Design review of an antibody Fv against bovine NFATC1

The target was nuclear factor of activated T-cells, cytoplasmic 1 (NFATC1), a transcription factor from Bos taurus. The site lay across several strands and their neighboring loops, a surface that mixes charged, polar and nonpolar side chains.

Target sequence, which may cover only one domain: PSLPALDWQLPSHSGPYELRIEVQPKSHHRAHYETEGSRGAVKASAGGHPSVQLHGYVESEPLTLQLFIGTADDRLLRPHAFYQVHRITGKTVSTASHEAVVCSTKVLEIPLLPENNMRATIDCAGILKLRNSDIELRKGETDIGRKNTRVRLVFRVHIPQPNGRTLSLQVASNPIECSQRSA

Starting Fv: VH: QVQLQESGPGLVKPSETLSLTCTVSGGSISSYYVHWVRQAPGKGLEWLGVIYYSGSTDYNTPFTSRLTISVDTSKNQFSLKLSSVTAADTAVYYCARGYRYDWSGYFDYWGQGTLVTVSS VL: EIVLTQSPDFQSVTPKEKVTITCRASQSIGSSIHWYQQKPDQSPKLLIKYASQSFSGIPSRFSGSGSGTDFTLTINSLEAEDAATYYCHQSSSLPWTFGQGTKLEIK

Co-folded model of the target and the binder:
Amino acid sequence: PSLPALDWQLPSHSGPYELRIEVQPKSHHRAHYETEGSRGAVKASAGGHPSVQLHGYVESEPLTLQLFIGTADDRLLRPHAFYQVHRITGKTVSTASHEAVVCSTKVLEIPLLPENNMRATIDCAGILKLRNSDIELRKGETDIGRKNTRVRLVFRVHIPQPNGRTLSLQVASNPIECSQRSA
Amino acid sequence: QVQLQESGPGLVKPSETLSLTCTVSGGSISSYYVHWVRQAPGKGLEWLGVIYYSGSTDYNTPFTSRLTISVDTSKNQFSLKLSSVTAADTAVYYCARGYRYDWSGYFDYWGQGTLVTVSS
Amino acid sequence: EIVLTQSPDFQSVTPKEKVTITCRASQSIGSSIHWYQQKPDQSPKLLIKYASQSFSGIPSRFSGSGSGTDFTLTINSLEAEDAATYYCHQSSSLPWTFGQGTKLEIK
Repeated sequence: PSLPALDWQLPSHSGPYELRIEVQPKSHHRAHYETEGSRGAVKASAGGHPSVQLHGYVESEPLTLQLFIGTADDRLLRPHAFYQVHRITGKTVSTASHEAVVCSTKVLEIPLLPENNMRATIDCAGILKLRNSDIELRKGETDIGRKNTRVRLVFRVHIPQPNGRTLSLQVASNPIECSQRSA
Repeated sequence: QVQLQESGPGLVKPSETLSLTCTVSGGSISSYYVHWVRQAPGKGLEWLGVIYYSGSTDYNTPFTSRLTISVDTSKNQFSLKLSSVTAADTAVYYCARGYRYDWSGYFDYWGQGTLVTVSS
Repeated sequence: EIVLTQSPDFQSVTPKEKVTITCRASQSIGSSIHWYQQKPDQSPKLLIKYASQSFSGIPSRFSGSGSGTDFTLTINSLEAEDAATYYCHQSSSLPWTFGQGTKLEIK
């Protein structure tokens, strides 16, 4: 009963459930290197932050929303080789989160609470650009990281089922350009 | 049964750093978040911050520049450091836990508390 | 930051009476509110989680209600050992905050 690998393709809708991005991120976000100061959380175009909601869930138990940085230009959605999610803290952040690592990919865990209609505001996530020296090229990847600057926010939720199995849903945001040029 | 116990010096001089330890027994710390809460004499409760089992933290706004919460998973210990203290930091300091898997915002177990007095 | 305002600040009560304590949030917090009892020189003790869910081992005379911005802790037939200070606590948005407390004393 292990959870699906981060590069498995998962639906956004199954049975009564749908994981949906209610507010999309802006199309541009300057990522930072580890040696730079943070560029803050990913924002929505209208000045707020992205939001994600699980529809169709009527149980009283909270669930965990996972967030990682995925590819935007590959035919298959997978963890991005050159960008990782970065946890943002501070007085402008109201959403609890914590980091985990899944097979070398940083993942934020964020609560989905029934009392908030299973909707989370994503004010806790920034994007970190990995240094070339820190990058492990995966099978099929080449030294094109300087040109591979588009990402998507990838969200997952794992819903326990009565039969003991887990239903897993995934949705990816619109692409985000992370290069140094601002929009 | 899970138990939390705070320890550290009861007296700290102004401008120095307050340093406390919370030792957790009777459970796996990977299932829990540890929070720090304080209470000035005769006053109410004030949430200071949380550390997750992964080492990530969130701090209450007034403390972001002075507060460090850390964990040593090999010792089941959590630490609080508050720098540049003043008399206003005199309080009973509590550690308390929440359950990771239901994202509990409530604190089901609290330590006994330790009084820290900031005085010259 | 979400401010929680409790009422009353203080109440002197007679055993067996019904006691009601309110907590008002400065913005909607759904049901992400929790209630604690703190007796003198003791650590707080969780009574009610998520507005209305009694914590394990808590006497049935304690109950909670409300959603959104207005919440109530009720003690149905107060006992002498219930003399304490009661706090509400929200976990909807960081930073977590507490109400200022309500002190109950026995007449």

All structures and outcomes described here are computed predictions, and none was checked by experiment. Antibody residues carry H: or L: for the heavy or light chain and are numbered sequentially along each; residues without a prefix belong to the target.

1. The starting Fv served as the first working design and received H:V50W/L:W96Y, in CDR-H2 and CDR-L3. It could not be placed reliably on the target, so neither old residue had assignable contacts. The modelled interaction stayed just as poor. Enlarging one side chain while shrinking the other left the binding mode undefined.

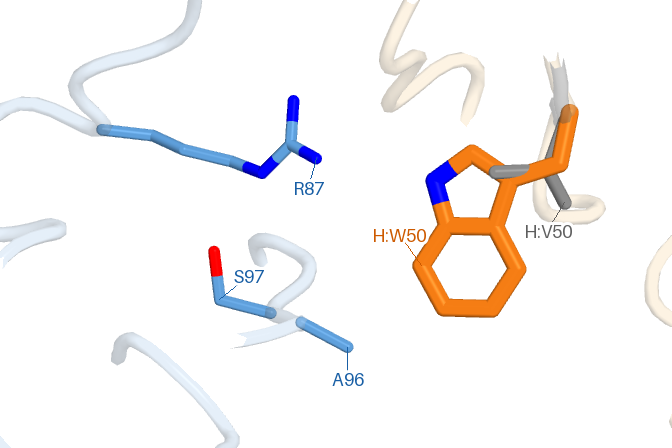
H:V50W near target Arg87, Ala96 and Ser97, with the old side chain in gray, the new one in orange and target residues in blue. Each close-up shows one of several predicted models, with close polar atoms joined by dashes; the discussion ignores those that don't recur across predictions.

2. H:S104Y/L:W96Y combined the same light-chain mutation with an aromatic ring in place of a CDR-H3 serine, whose partners were likewise unknown. Predicted binding was no better than at the start, and the Fv still had no settled position.

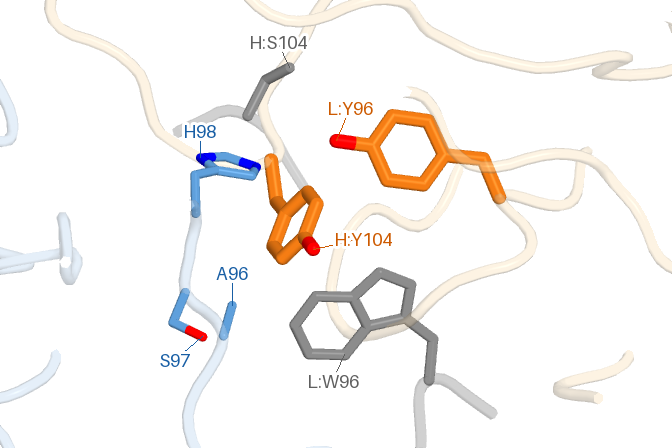
H:S104Y/L:W96Y with target Ala96, Ser97 and His98.

3. H:S104T/L:W96Y made a milder change to that serine, keeping a hydroxyl and adding a methyl group. The pair was computed to be neutral. No dependable complex emerged from which to read a reason.

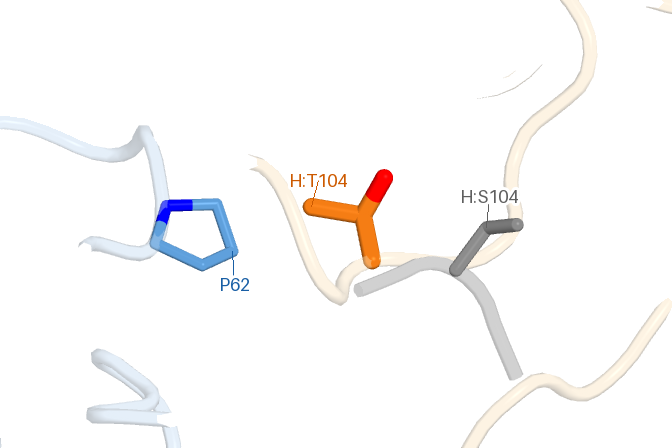
H:S104T with target Pro62.

4. L:S31N put an amide in place of a CDR-L1 serine that had no established contacts. This variant was expected to bind as poorly as the starting Fv, which remained the working design. Its placement was again uncertain.

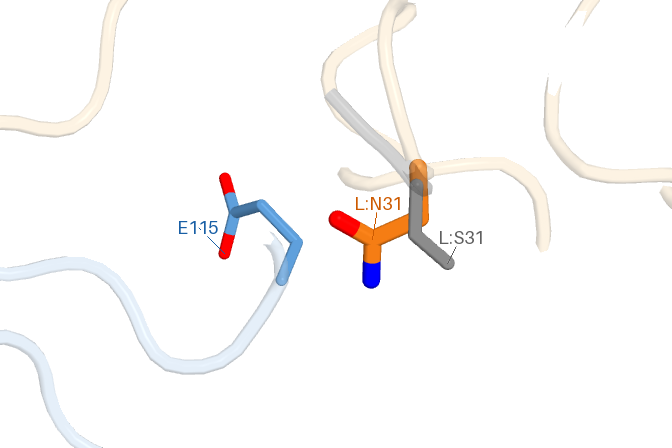
L:S31N with target Glu115.

5. H:S56D/L:W96Y introduced a negative charge into CDR-H2 alongside the CDR-L3 tyrosine, at positions with no defined partners so far. The modelled interaction got stronger, and the variant became the working design. The Fv now adopted a credible pose, in which H:Asp56 lay against Arg87 and His98 and hydrogen-bonded to the Glu99 backbone, while L:Tyr96 only grazed Ala96. A carboxylate should suit the positive charge of Arg87. Since L:W96Y had not helped in earlier pairings, the aspartate seemed the likelier contributor, though it was never tried alone.

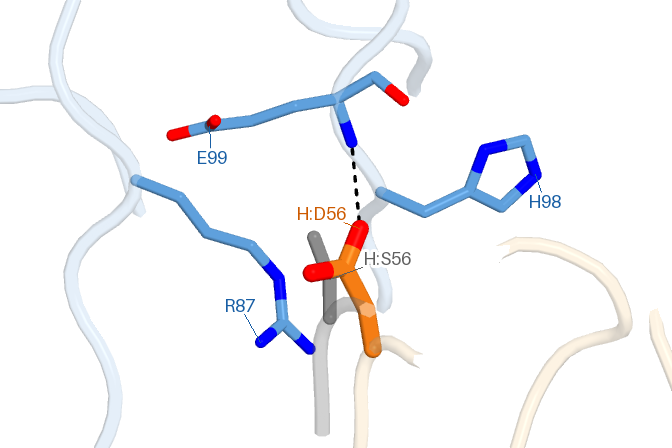
H:S56D with target Arg87, His98 and Glu99.

6. H:D56S/L:S91H removed that aspartate from Arg87, His98 and Glu99, and placed histidine at a CDR-L3 position with no consistent contact. The combination was computed to be unfavorable and was dropped. The defined pose disappeared, which fit a role for H:Asp56 as an anchor, although the histidine may have shared the blame.

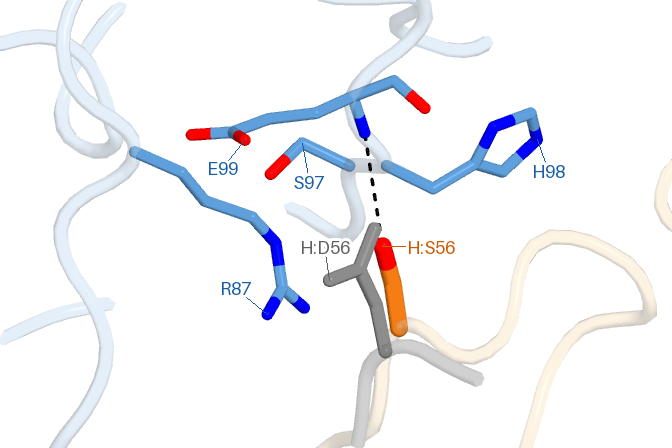
H:D56S with target Arg87, Ser97, His98 and Glu99.

7. H:T61D changed a framework threonine that rested against Lys91. The variant was expected to be a much weaker binder and was not kept. Although an acid beside a lysine looks attractive, the Fv could no longer be placed with confidence. The threonine's methyl group may have supplied packing that aspartate could not, or the charge may have been costly to desolvate.

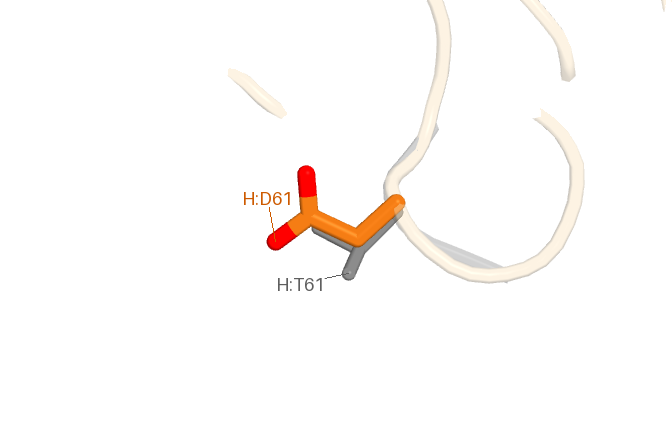
H:T61D, with the old binder laid onto the new pose and no target residue near enough to draw.

8. H:S104R/L:S32N/L:S92Y/L:Y96W altered three loops together. H:Ser104 had no lasting contact, while L:Ser32 brushed Glu115 and Asn116, L:Ser92 brushed Asn116, and L:Tyr96 just reached Ala96. The modelled interaction got much weaker, so the working design stood. No reliable pose remained. Every replacement was larger than the original, making crowding plausible, but no single mutation could be blamed.

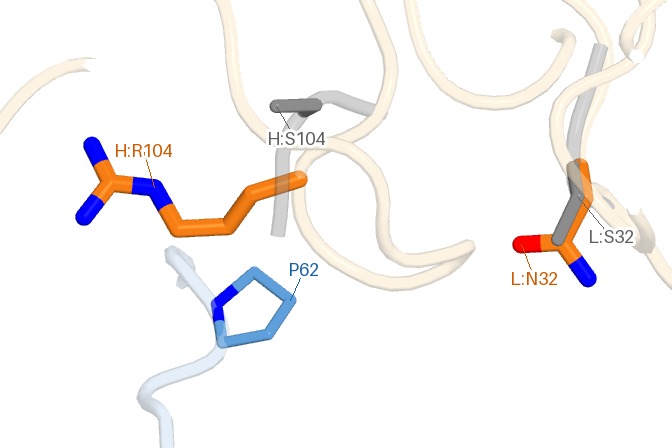
L:S32N/H:S104R near target Pro62, with the old binder laid onto the new pose.

9. H:Y101S/H:S104R/H:G105A was confined to CDR-H3, where H:Tyr101 skimmed Pro62 and the other two residues made no persistent contact. Computed to be strongly favorable, this set was carried into the working design. H:Arg104 formed a salt bridge with Glu115, hydrogen-bonded to the Ser60 backbone and packed against Pro62. Its long, positive side chain probably reached partners that serine could not. H:Ser101 and H:Ala105 did not engage the target but may have reshaped the loop, so the gain belonged to the set, especially as the arginine had also been present in variant 8.

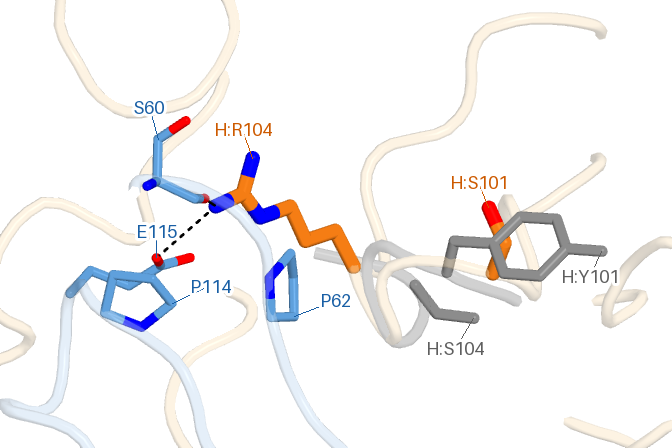
H:S104R/H:Y101S with target Ser60, Pro62, Pro114 and Glu115.

10. H:Y52N/H:T57A/H:D58L changed CDR-H2, where H:Tyr52 lay against His98, the H:Thr57 backbone hydrogen-bonded to Arg87, and H:Asp58 formed a salt bridge with the same arginine. A far weaker binder was predicted, and the mutations were discarded. The binding mode became undefined. Losing the ring and the charge was the likeliest cause, since alanine can still make a backbone hydrogen bond, but the effects were not separated.

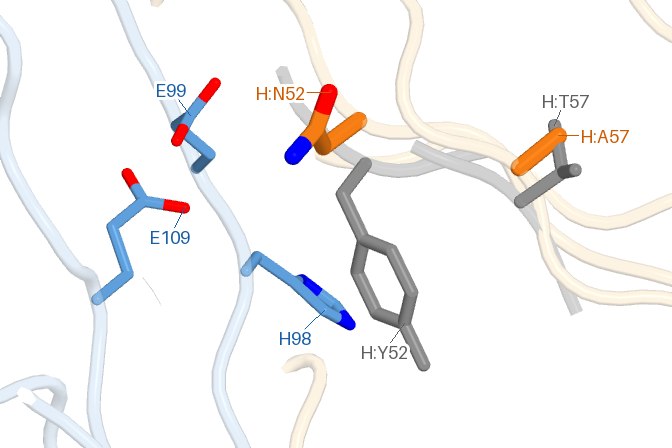
H:Y52N/H:T57A near target His98, Glu99 and Glu109, with the old binder laid onto the new pose.

11. L:S32N/L:S92Y replaced two serines with only glancing contacts, the first with Glu115 and Asn116 and the second with Asn116. The modelled interaction weakened, leaving variant 9 as the working design. L:Asn32 gained a hydrogen bond to Asn116, whereas L:Tyr92 hardly engaged that residue despite its size. Elsewhere, H:Tyr53 lost its packing against His98 and its hydrogen bond to Glu109, suggesting that the added bulk had shifted the Fv.

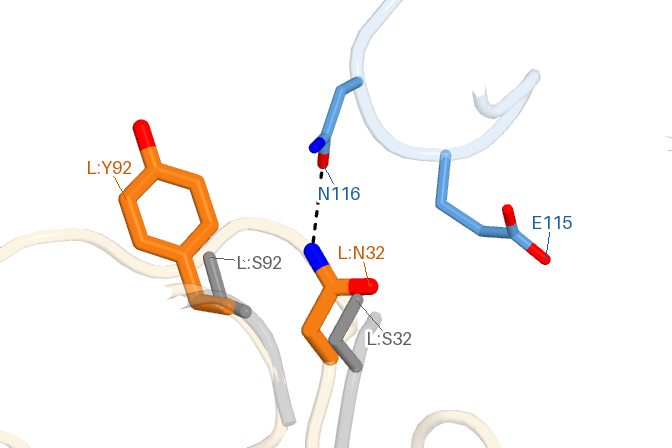
L:S32N/L:S92Y with target Glu115 and Asn116.

12. L:S32N/L:S91Y repeated the mutation beside Glu115 and Asn116 but put the tyrosine at L:Ser91, which had no regular partner. This variant was expected to be a stronger binder and became the working design. L:Asn32 again hydrogen-bonded to Asn116, and L:Tyr91 packed against Leu113 and Glu115 while hydrogen-bonding to the latter. H:Arg104 gained contact with Leu113, though L:Tyr50 lost its packing against Glu115. The contrast with variant 11 suggested that the tyrosine's position mattered, as here both ring and hydroxyl found partners.

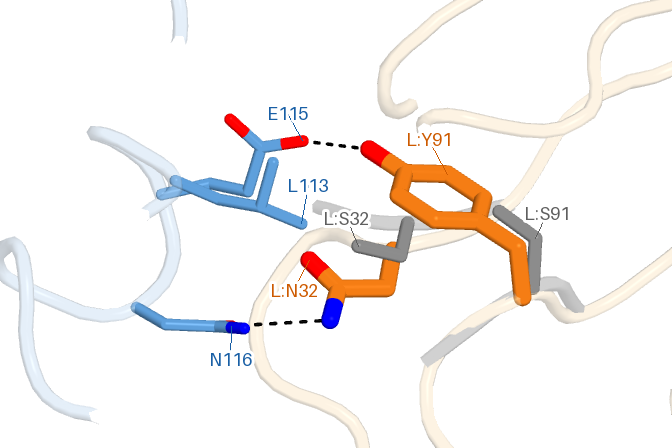
L:S32N/L:S91Y with target Leu113, Glu115 and Asn116.

13. L:Q53K/L:S92Y/L:Y96W added a positive charge to CDR-L2 and bulk to CDR-L3. L:Gln53 had no stable contact, L:Ser92 now lightly touched Ser94, and L:Tyr96 grazed Ala96. The set was computed to be strongly unfavorable and was set aside. With no trustworthy pose left, contacts could not explain the loss.

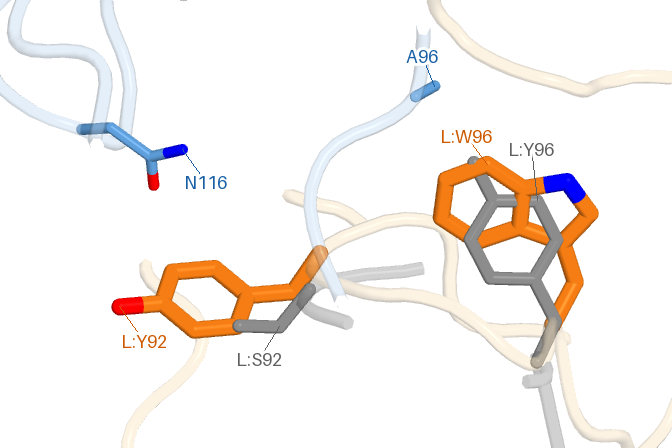
L:S92Y/L:Y96W with target Ala96 and Asn116.

14. H:Y99G/L:Y96W removed a CDR-H3 ring that made no sustained target contact and enlarged the one grazing Ala96. The modelled interaction got weaker, and variant 12 was retained. L:Trp96 packed against Ala96, H:Arg100 formed a salt bridge with Glu109, H:Asp102 met Pro62, and L:Tyr50 returned to Glu115. However, H:Trp103 lost its packing against Ala96 and Ser97, as did H:Arg104 against Leu113. Glycine may have loosened CDR-H3, at a cost the new contacts did not repay.

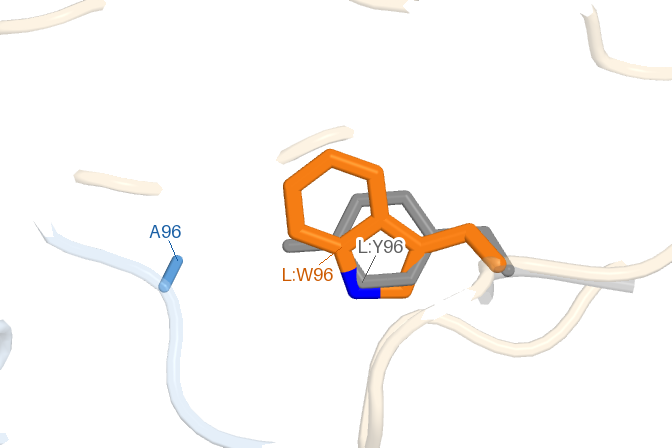
L:Y96W with target Ala96.

15. L:Q53K/L:Y96W changed the unengaged CDR-L2 glutamine and the tyrosine at the edge of Ala96. Predicted binding was about the same, and the working design was kept. L:Lys53 found no steady partner. L:Trp96 packed against Ala96, perhaps offsetting the packing lost between H:Arg104 and Leu113 and between L:Tyr91 and Glu115. Variant 13 differed only by L:S92Y, which tied its large loss to that tyrosine in this background.

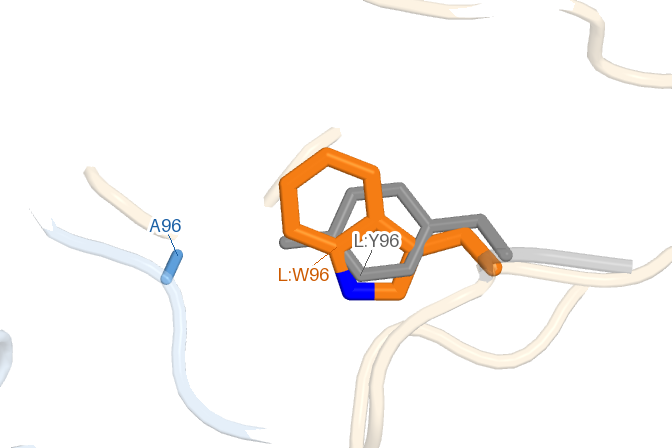
L:Y96W beside target Ala96.

The best design overall was variant 12, carrying H:S56D/H:Y101S/H:S104R/H:G105A/L:S32N/L:S91Y/L:W96Y. It was expected to be a far stronger binder than the starting Fv, although confidence in its predicted interface was only moderate.

Final Fv: VH: QVQLQESGPGLVKPSETLSLTCTVSGGSISSYYVHWVRQAPGKGLEWLGVIYYSGDTDYNTPFTSRLTISVDTSKNQFSLKLSSVTAADTAVYYCARGYRSDWRAYFDYWGQGTLVTVSS VL: EIVLTQSPDFQSVTPKEKVTITCRASQSIGSNIHWYQQKPDQSPKLLIKYASQSFSGIPSRFSGSGSGTDFTLTINSLEAEDAATYYCHQYSSLPYTFGQGTKLEIK

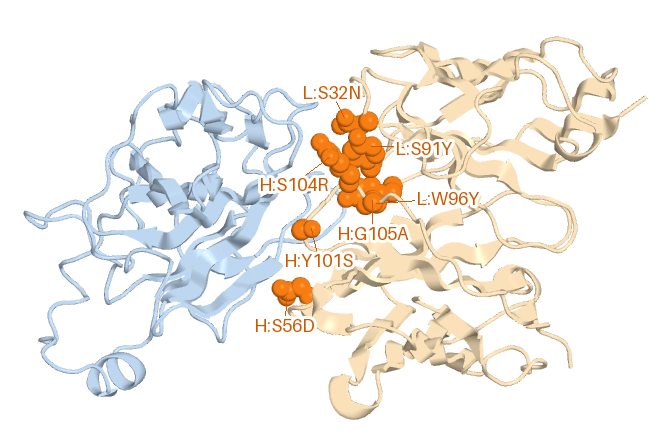
The whole final complex, with the target in pale blue, the binder in pale orange and side chains that differ from the start as orange spheres.

Against this target, the predictions favor acidic side chains at H:56 and H:58 facing Arg87, and tyrosines at H:33, H:52 and H:53 around His98. In the modelled complex, H:Trp103 covered Ala96 to His98 and Glu109 to Pro111 and hydrogen-bonded to Thr64, while L:Leu94 packed against Ser94 and Ala96; neither was varied. Toward Leu113, Glu115 and Asn116, the favored combination is a long cation at H:104 (introduced with H:Ser101 and H:Ala105), a tyrosine at L:91 and an amide at L:32. Either tyrosine or tryptophan appears tolerable at L:96. The predictions argue against aspartate at H:61 and tyrosine at L:92 and, less directly, against glycine at H:99 or stripping CDR-H2 of its aromatic and acidic side chains.